The target, a YCII-related domain-containing protein: MTQSFFLIQYVQTGSNALREEKRGEHIAYRKGLGEALALAGPLLDDEGRPVGSVIILAAGSKADADRLATGDPFVEAGLLALESIKPMRIAAMVPPRP

The starting design, a 90-residue minibinder: GNKASATPLLSNTGKLIFIRVKPKEAISDAKVDKVIEEALKKFGKNLSAKKSDFDDYFMVKFKFSKDDKLSYEEKEKIGEKIAREFAAKL

Modelled complex:
Amino acid sequence: MTQSFFLIQYVQTGSNALREEKRGEHIAYRKGLGEALALAGPLLDDEGRPVGSVIILAAGSKADADRLATGDPFVEAGLLALESIKPMRIAAMVPPRP
Amino acid sequence: GNKASATPLLSNTGKLIFIRVKPKEAISDAKVDKVIEEALKKFGKNLSAKKSDFDDYFMVKFKFSKDDKLSYEEKEKIGEKIAREFAAKL
């Protein structure tokens, strides 16, 4: 069985107030991805401030990855702007440590 | 005109305006390119643009130069005006 991964990058947009209002829907979306979600986290500027987001998704095609990535309620609400989707392979991964 | 909806999205850094365009019907690349060119002329002393296609929409990313002197509020207003241009002309 062939498994493909896609690197999806987002830019943070919109207001913090709307982001807080929609946070529960976003969390539910992320949980719903289940095993397809290989990695997720904020992208930070040099001062450690969040300016975007990245996920790595297992999907059968770029079109499927696009649909899954666009399905985040933050995207429809204008709180994340989808910037790129790129196929990739995972060559190594080390869990984050405290 | 009136064949697409357009939503302006300003990045929290103020460096990027995205125009999310959801077509109601097929729109030619030439027509989209013309609207982009007109927006750059009208607003774009410090802008460049790039189009990206996604499943049910496309996105036009306008990037401000590092030298721009515009406030966040001024950029929000520019984004709104560009989105109205897309909605009116597509």
């Amino acid at each position: 069985m062939t498994q493909s991964f896609f690197l999806i990058q987002y830019v943070q947009t919109g207001s913090n107030a709307l982001r807080e209002e929609k946070r529960g829907e976003h969390i539910a979306y992320r949980k719903g991805l289940g095993e397809a979600l290989a990695l997720a986290g904020p992208l930070l500027d040099d001062e450690g401030r969040p300016v975007g987001s990245v996920i790595i998704l297992a999907a059968g095609s770029k079109a499927d990855a696009d649909r899954l990535a666009t399905g985040d309620p933050f995207v429809e609400a204008g709180l994340l702007a989808l910037e790129s989707i790129k196929p990739m392979r995972i060559a190594a991964m080390v869990p984050p440590r405290p | 005109g009136n064949k697409a909806s357009a939503t302006p999205l300003l990045s929290n850094t103020g460096k990027l305006i995205f125009i999310r365009v959801k077509p109601k019907e097929a729109i030619s690349d030439a027509k989209v390119d013309k609207v982009i060119e007109e927006a750059l002329k009208k607003f774009g002393k410090n802008l460049s643009a790039k189009k990206s296609d996604f499943d049910d929409y496309f996105m036009v990313k306008f990037k401000f130069s590092k030298d721009d002197k515009l406030s966040y509020e001024e950029k929000e207003k520019i984004g709104e005006k560009i989105a109205r241009e897309f909605a009116a002309k597509l």

The site spans target strand residues V11, Q12, V51 and A81 to I85, loop residues T13, G14 and G78, and helical residues including A63, D66, R67, T70, V75 and E76. Below, target residues are always labelled as such, and all others belong to the binder.

Nothing here is measured in a lab: the structures are predicted, and each effect is judged by a computed score. Each candidate is made from the best design so far, the incumbent, and compared with it.

## Candidate 1

Problem: What does S11A, which removes a loop hydroxyl, do?

Solution: It brings a large predicted loss. S11 only grazes target V11, Q12 and T13, and the mutant cannot be placed reliably on the target. Such light contacts do not explain the drop.

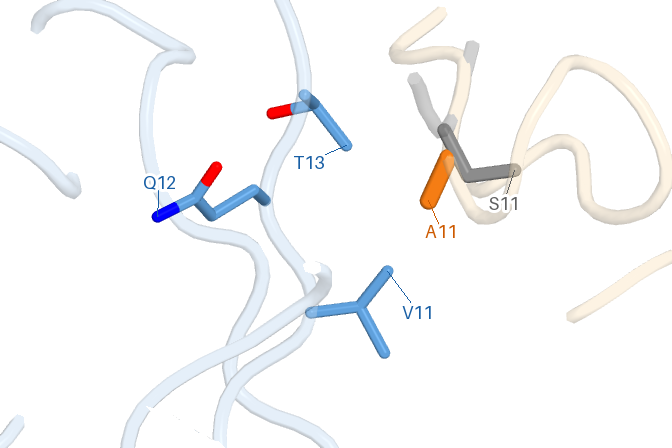
S11A overlaid on the earlier pose, with the old side chain gray, the new one orange and target V11, Q12 and T13 blue. In every panel, a dashed line is a polar contact in that particular model; the description keeps to bonds found in a majority of the models.

## Candidate 2

Problem: How does F18Q, in the second strand, fare?

Solution: It is predicted to be highly damaging. F18 rests against target V11, T13 and A81, whereas glutamine yields no dependable complex. A polar amide is probably a poor cover for this largely nonpolar patch.

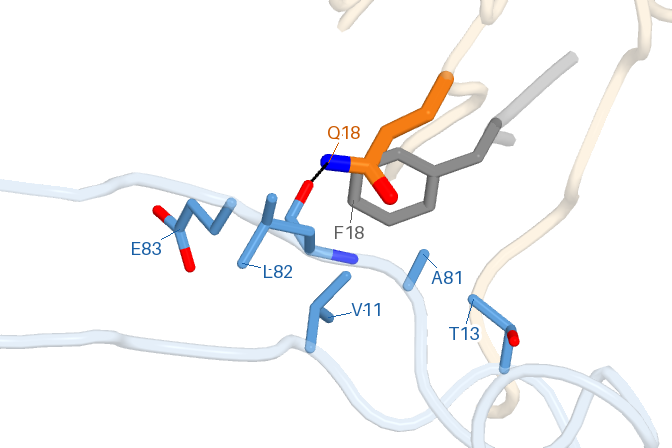
F18Q beside target V11, T13 and A81.

## Candidate 3

Problem: What happens when S11A comes with another loop mutation, D55V?

Solution: The pair gives a predicted gain and becomes the incumbent. V55 keeps the backbone hydrogen bond to target D66 and adds packing against target A63 and D66. A11 remains peripheral, while N12 trades hydrogen bonds to target Q12 and P50 for contact with target T13, keeping its backbone pairing.

Only D55V separates this design from candidate 1, so it earns the credit. Removing a negative charge beside target D66 plausibly relieves repulsion.

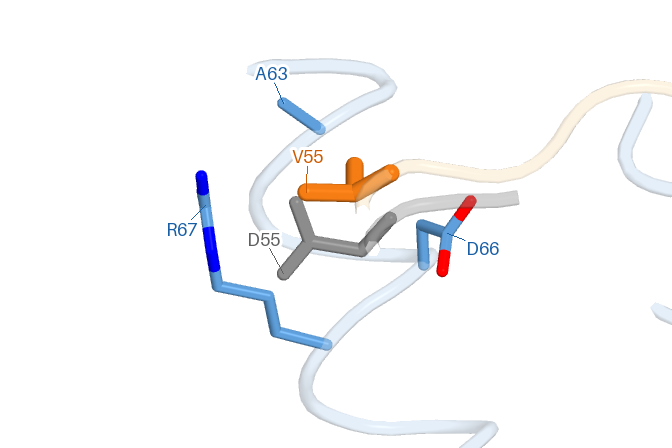
D55V with target A63, D66 and R67.

## Candidate 4

Problem: Y57H puts a smaller ring in a loop. What follows?

Solution: The candidate is inferior by the score. Y57 leans on target T70 and hydrogen-bonds to it, but histidine hardly reaches it. In this design, the lost contact may account for the cost.

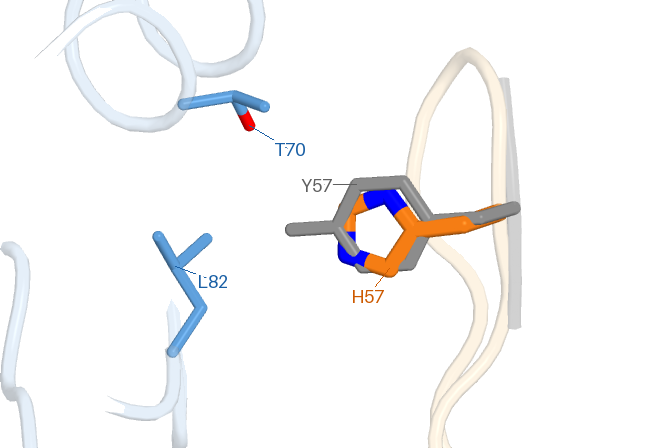
Y57H near target T70 and L82.

## Candidate 5

Problem: What is the effect of two tryptophans, V55W in a loop and M59W in the fourth strand?

Solution: The predicted effect is strongly negative. V55 fits against target A63 and D66, and M59 against target A81, but the double mutant has no trustworthy placement. Crowding is plausible, though neither mutation can be blamed individually.

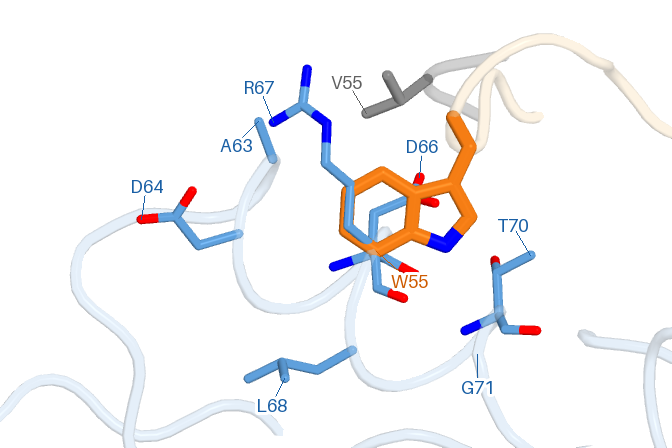
V55W overlaid on the earlier pose, among target A63, D66, R67 and T70.

## Candidate 6

Problem: How does the second strand respond to R20W?

Solution: A large predicted loss follows. R20 hydrogen-bonds to the backbone of target V75, and with tryptophan the binding arrangement becomes uncertain. A rigid ring probably cannot reproduce the reach of arginine's flexible, hydrogen-donating side chain.

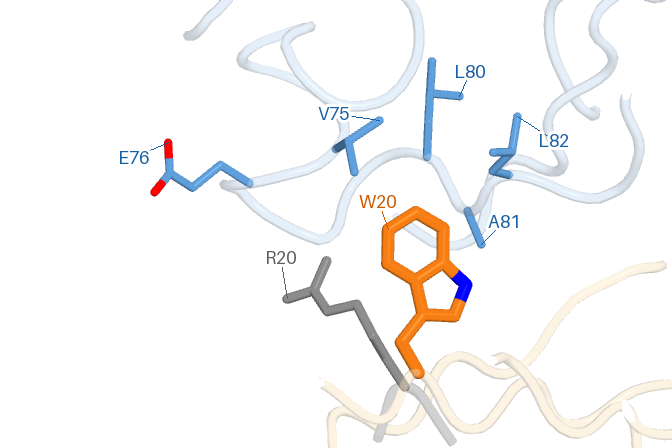
R20W with target V75, E76 and A81.

## Candidate 7

Problem: N12G removes a loop side chain altogether. With what result?

Solution: It is predicted to be severely deleterious. N12 pairs backbone to backbone with target Q12 and lies against target Q12 and T13; the mutant gives no convincing complex. Glycine could make the same backbone bond, so lost packing or a looser loop is the likelier cause.

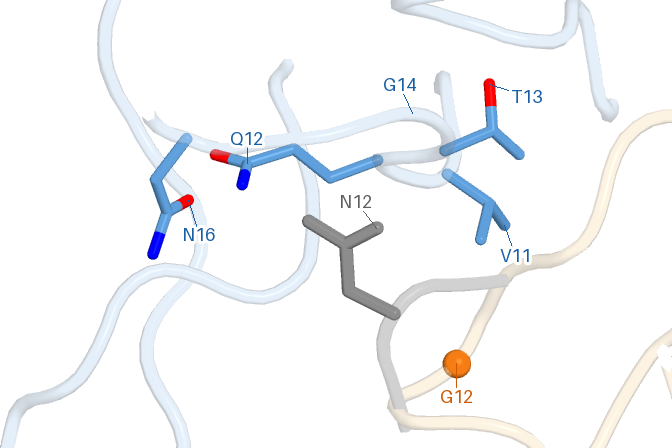
N12G overlaid on the earlier pose, near target Q12, T13 and G14.

## Candidate 8

Problem: What comes of K22R, an exchange of positive residues in the second strand?

Solution: The candidate is far inferior by the score. K22 forms a salt bridge with target E76, while the arginine version cannot be positioned with confidence. Charge alone does not explain this, so size or geometry may matter.

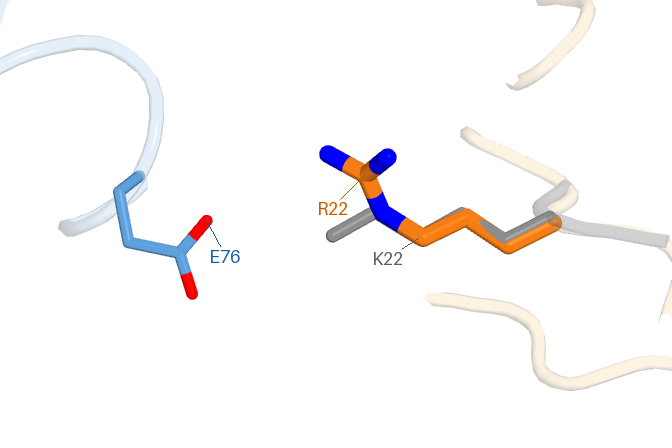
K22R overlaid on the earlier pose, beside target E76.

## Candidate 9

Problem: How do L10F, in the first strand, and the loop mutation V55L fare together?

Solution: They are predicted to be neutral, and the incumbent stays. L10 only skims the target, whereas F10 makes a backbone hydrogen bond with target G14. L55 keeps its bond and packing with target D66 and touches target R67 in place of A63. N12 regains its bond to target P50 but leaves target T13. These changes may be individually small or may cancel.

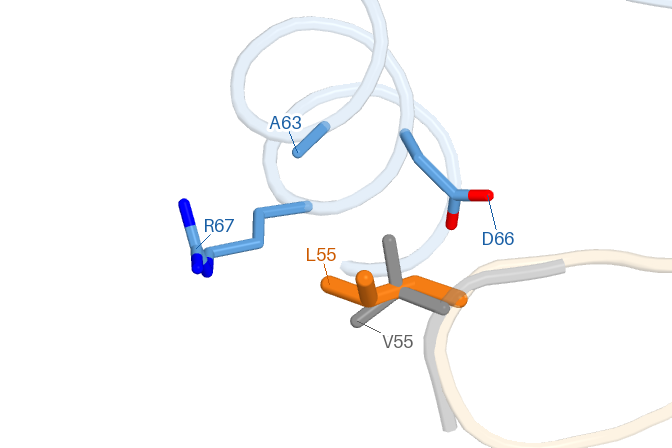
V55L with target A63, D66 and R67.

## Candidate 10

Problem: What does M59L do in the fourth strand?

Solution: The predicted effect is sharply negative. Methionine contacts target A81, and leucine contacts target L82 instead. The slender, unbranched chain may fit better here, although this shift hardly explains so large a change.

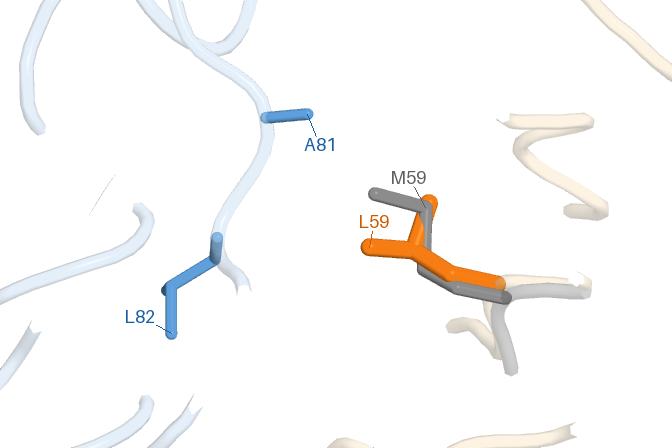
M59L beside target A81 and L82.

## Candidate 11

Problem: How does the loop take A11P?

Solution: The mutation is predicted to be very damaging. A11 merely brushes target V11, Q12 and T13, yet proline leaves no reliable pose. Its constrained backbone may disturb the pairing of neighbouring N12 with target Q12.

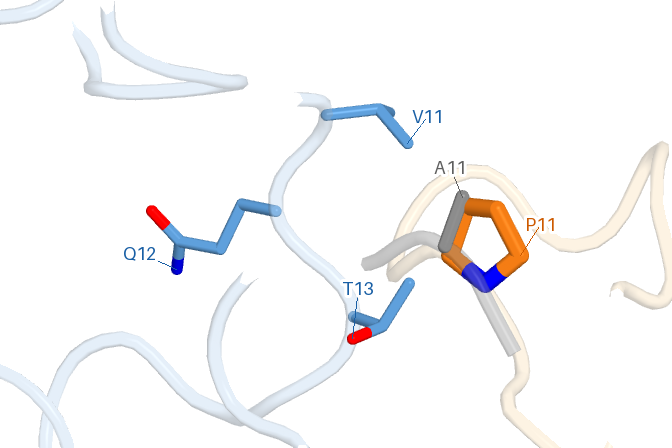
A11P near target V11, Q12 and T13.

## Candidate 12

Problem: What follows from L9N and L10Y, adjacent in the first strand?

Solution: Together they cause a large predicted loss. L9 nestles against target T13 and G78, L10 makes little contact, and the mutant's placement is unresolved. Losing the nonpolar L9 is a reasonable suspect, but neither mutation is tested alone.

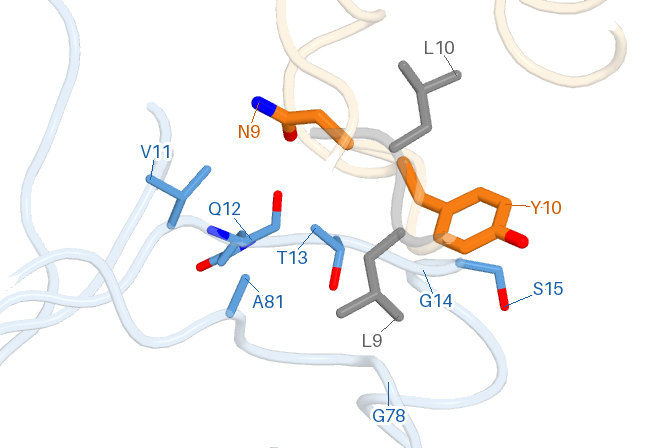
L9N and L10Y overlaid on the earlier pose, with target T13, G14, G78 and A81.

## Candidate 13

Problem: Y57W puts a larger ring in the loop. How does it compare?

Solution: By the score, it is far inferior. Tyrosine both touches and hydrogen-bonds to target T70, while tryptophan produces no credible arrangement. The double ring may be too bulky for this spot.

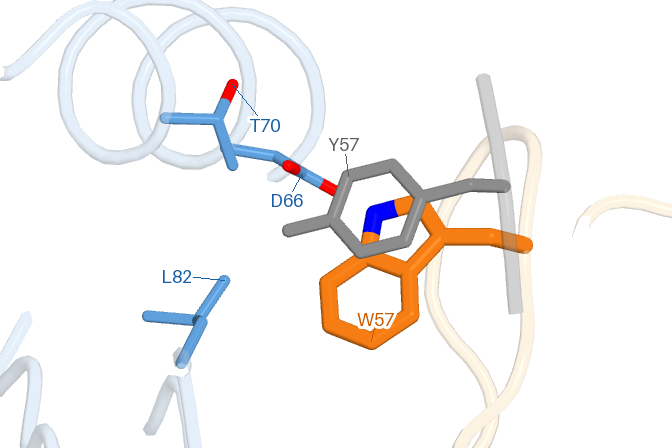
Y57W with target D66, T70 and L82.

## Candidate 14

Problem: What does the loop mutation N12H bring?

Solution: It is predicted to be beneficial and joins the incumbent. H12 retains the backbone pairing with target Q12 and the packing against target Q12 and T13. It adds hydrogen bonds to target Q12 and to the backbone of target T13 and G14. A ring that can both donate and accept hydrogen bonds seems well suited to this polar edge.

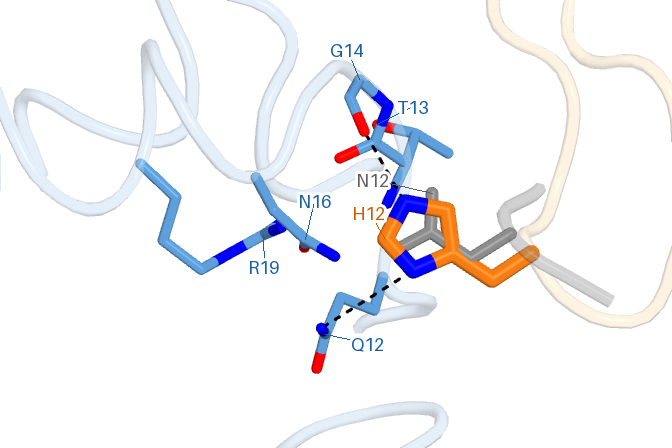
N12H beside target Q12, T13 and G14.

## Candidate 15

Problem: A11E places a charge next door in the same loop. What happens?

Solution: The result is a large predicted loss. E11 presses against target V11, which alanine only brushes. H12 meanwhile gives up target T13 and G14 for target P50 and V51, suggesting that glutamate draws the loop out of a better arrangement.

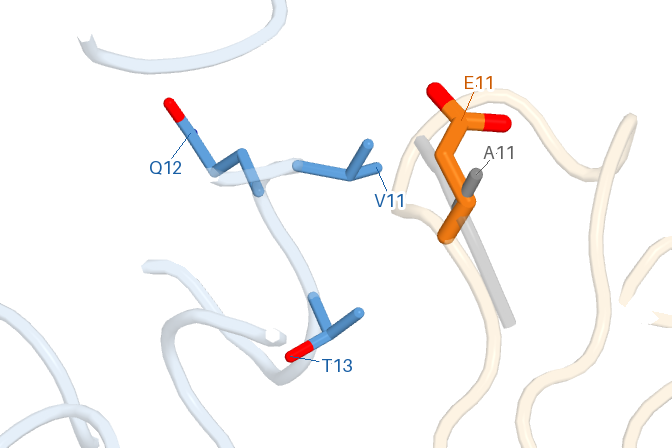
A11E with target V11, Q12 and T13.

## Candidate 16

Problem: How does the loop mutation Y57H fare on the present incumbent?

Solution: It is predicted to be advantageous and is carried forward. Histidine loses the hydrogen bond to target T70 and only lightly meets target T70 and L82, while L9 gains contact with target A81.

The same mutation is a predicted loss in candidate 4, which differs only in lacking N12H. The binder may now settle differently, but the local contacts do not explain the reversal.

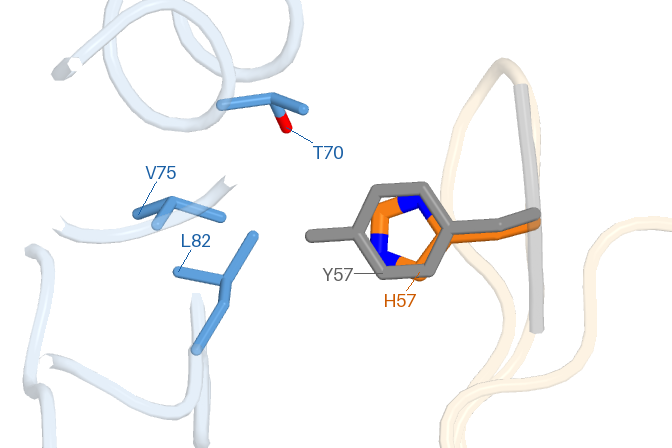
Y57H near target T70, V75 and L82.

## Candidate 17

Problem: What do S5Y, in the first strand, and the loop mutation H12D do together?

Solution: They are predicted to be strongly deleterious. Position 5 has no lasting target contact in either form. D12 keeps its bonds to target Q12 and gains a salt bridge with target R19, but loses target T13 and G14. L9 also parts from target A81, and F18 from target E83. H12D looks the likelier cause, though S5Y cannot be excluded.

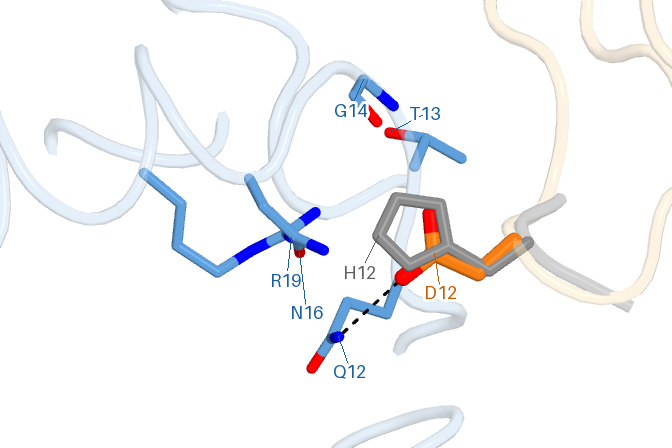
H12D with target Q12, T13, G14 and R19.

## The design and its lessons

The best design overall is candidate 16, which carries S11A, N12H, D55V and Y57H and is far superior to the start by the score.

Its sequence: GNKASATPLLAHTGKLIFIRVKPKEAISDAKVDKVIEEALKKFGKNLSAKKSDFVDHFMVKFKFSKDDKLSYEEKEKIGEKIAREFAAKL

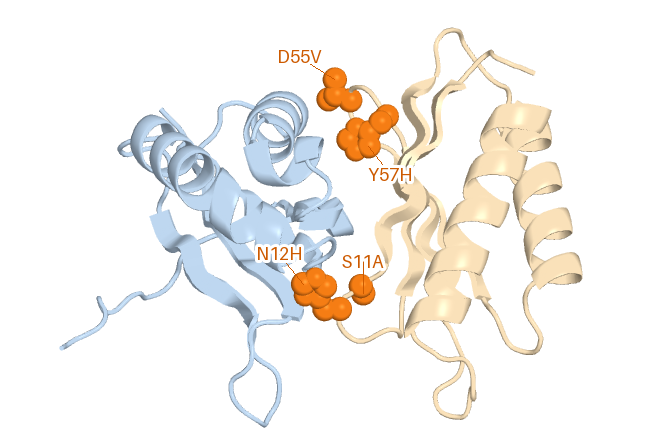
The final complex, with the target pale blue, the binder pale orange and side chains that differ from the start as orange spheres.

The predictions favor nonpolar side chains around target A81: an aromatic ring at 18, methionine at 59 and, less certainly, leucine at 9. Along target Q12 to G14 they favor histidine at 12, with a small neighbour at 11. Beside target D66, they prefer a modest nonpolar residue at 55 to aspartate.

They also favor keeping R20 for the backbone of target V75 and E76, and K22 for the charge of target E76. F54 against target L82 and I85, binder T13 against target V51, and the K61 salt bridge to target E83 persist in the modelled interface but are untested.

The changes to avoid, by these predictions, are tryptophan at 20 or 57, glutamine at 18, proline or glutamate at 11, and glycine or probably aspartate at 12. Even the mild-looking K22R and M59L are disfavored, and histidine at 57 is favored over tyrosine only in the design that also has H12.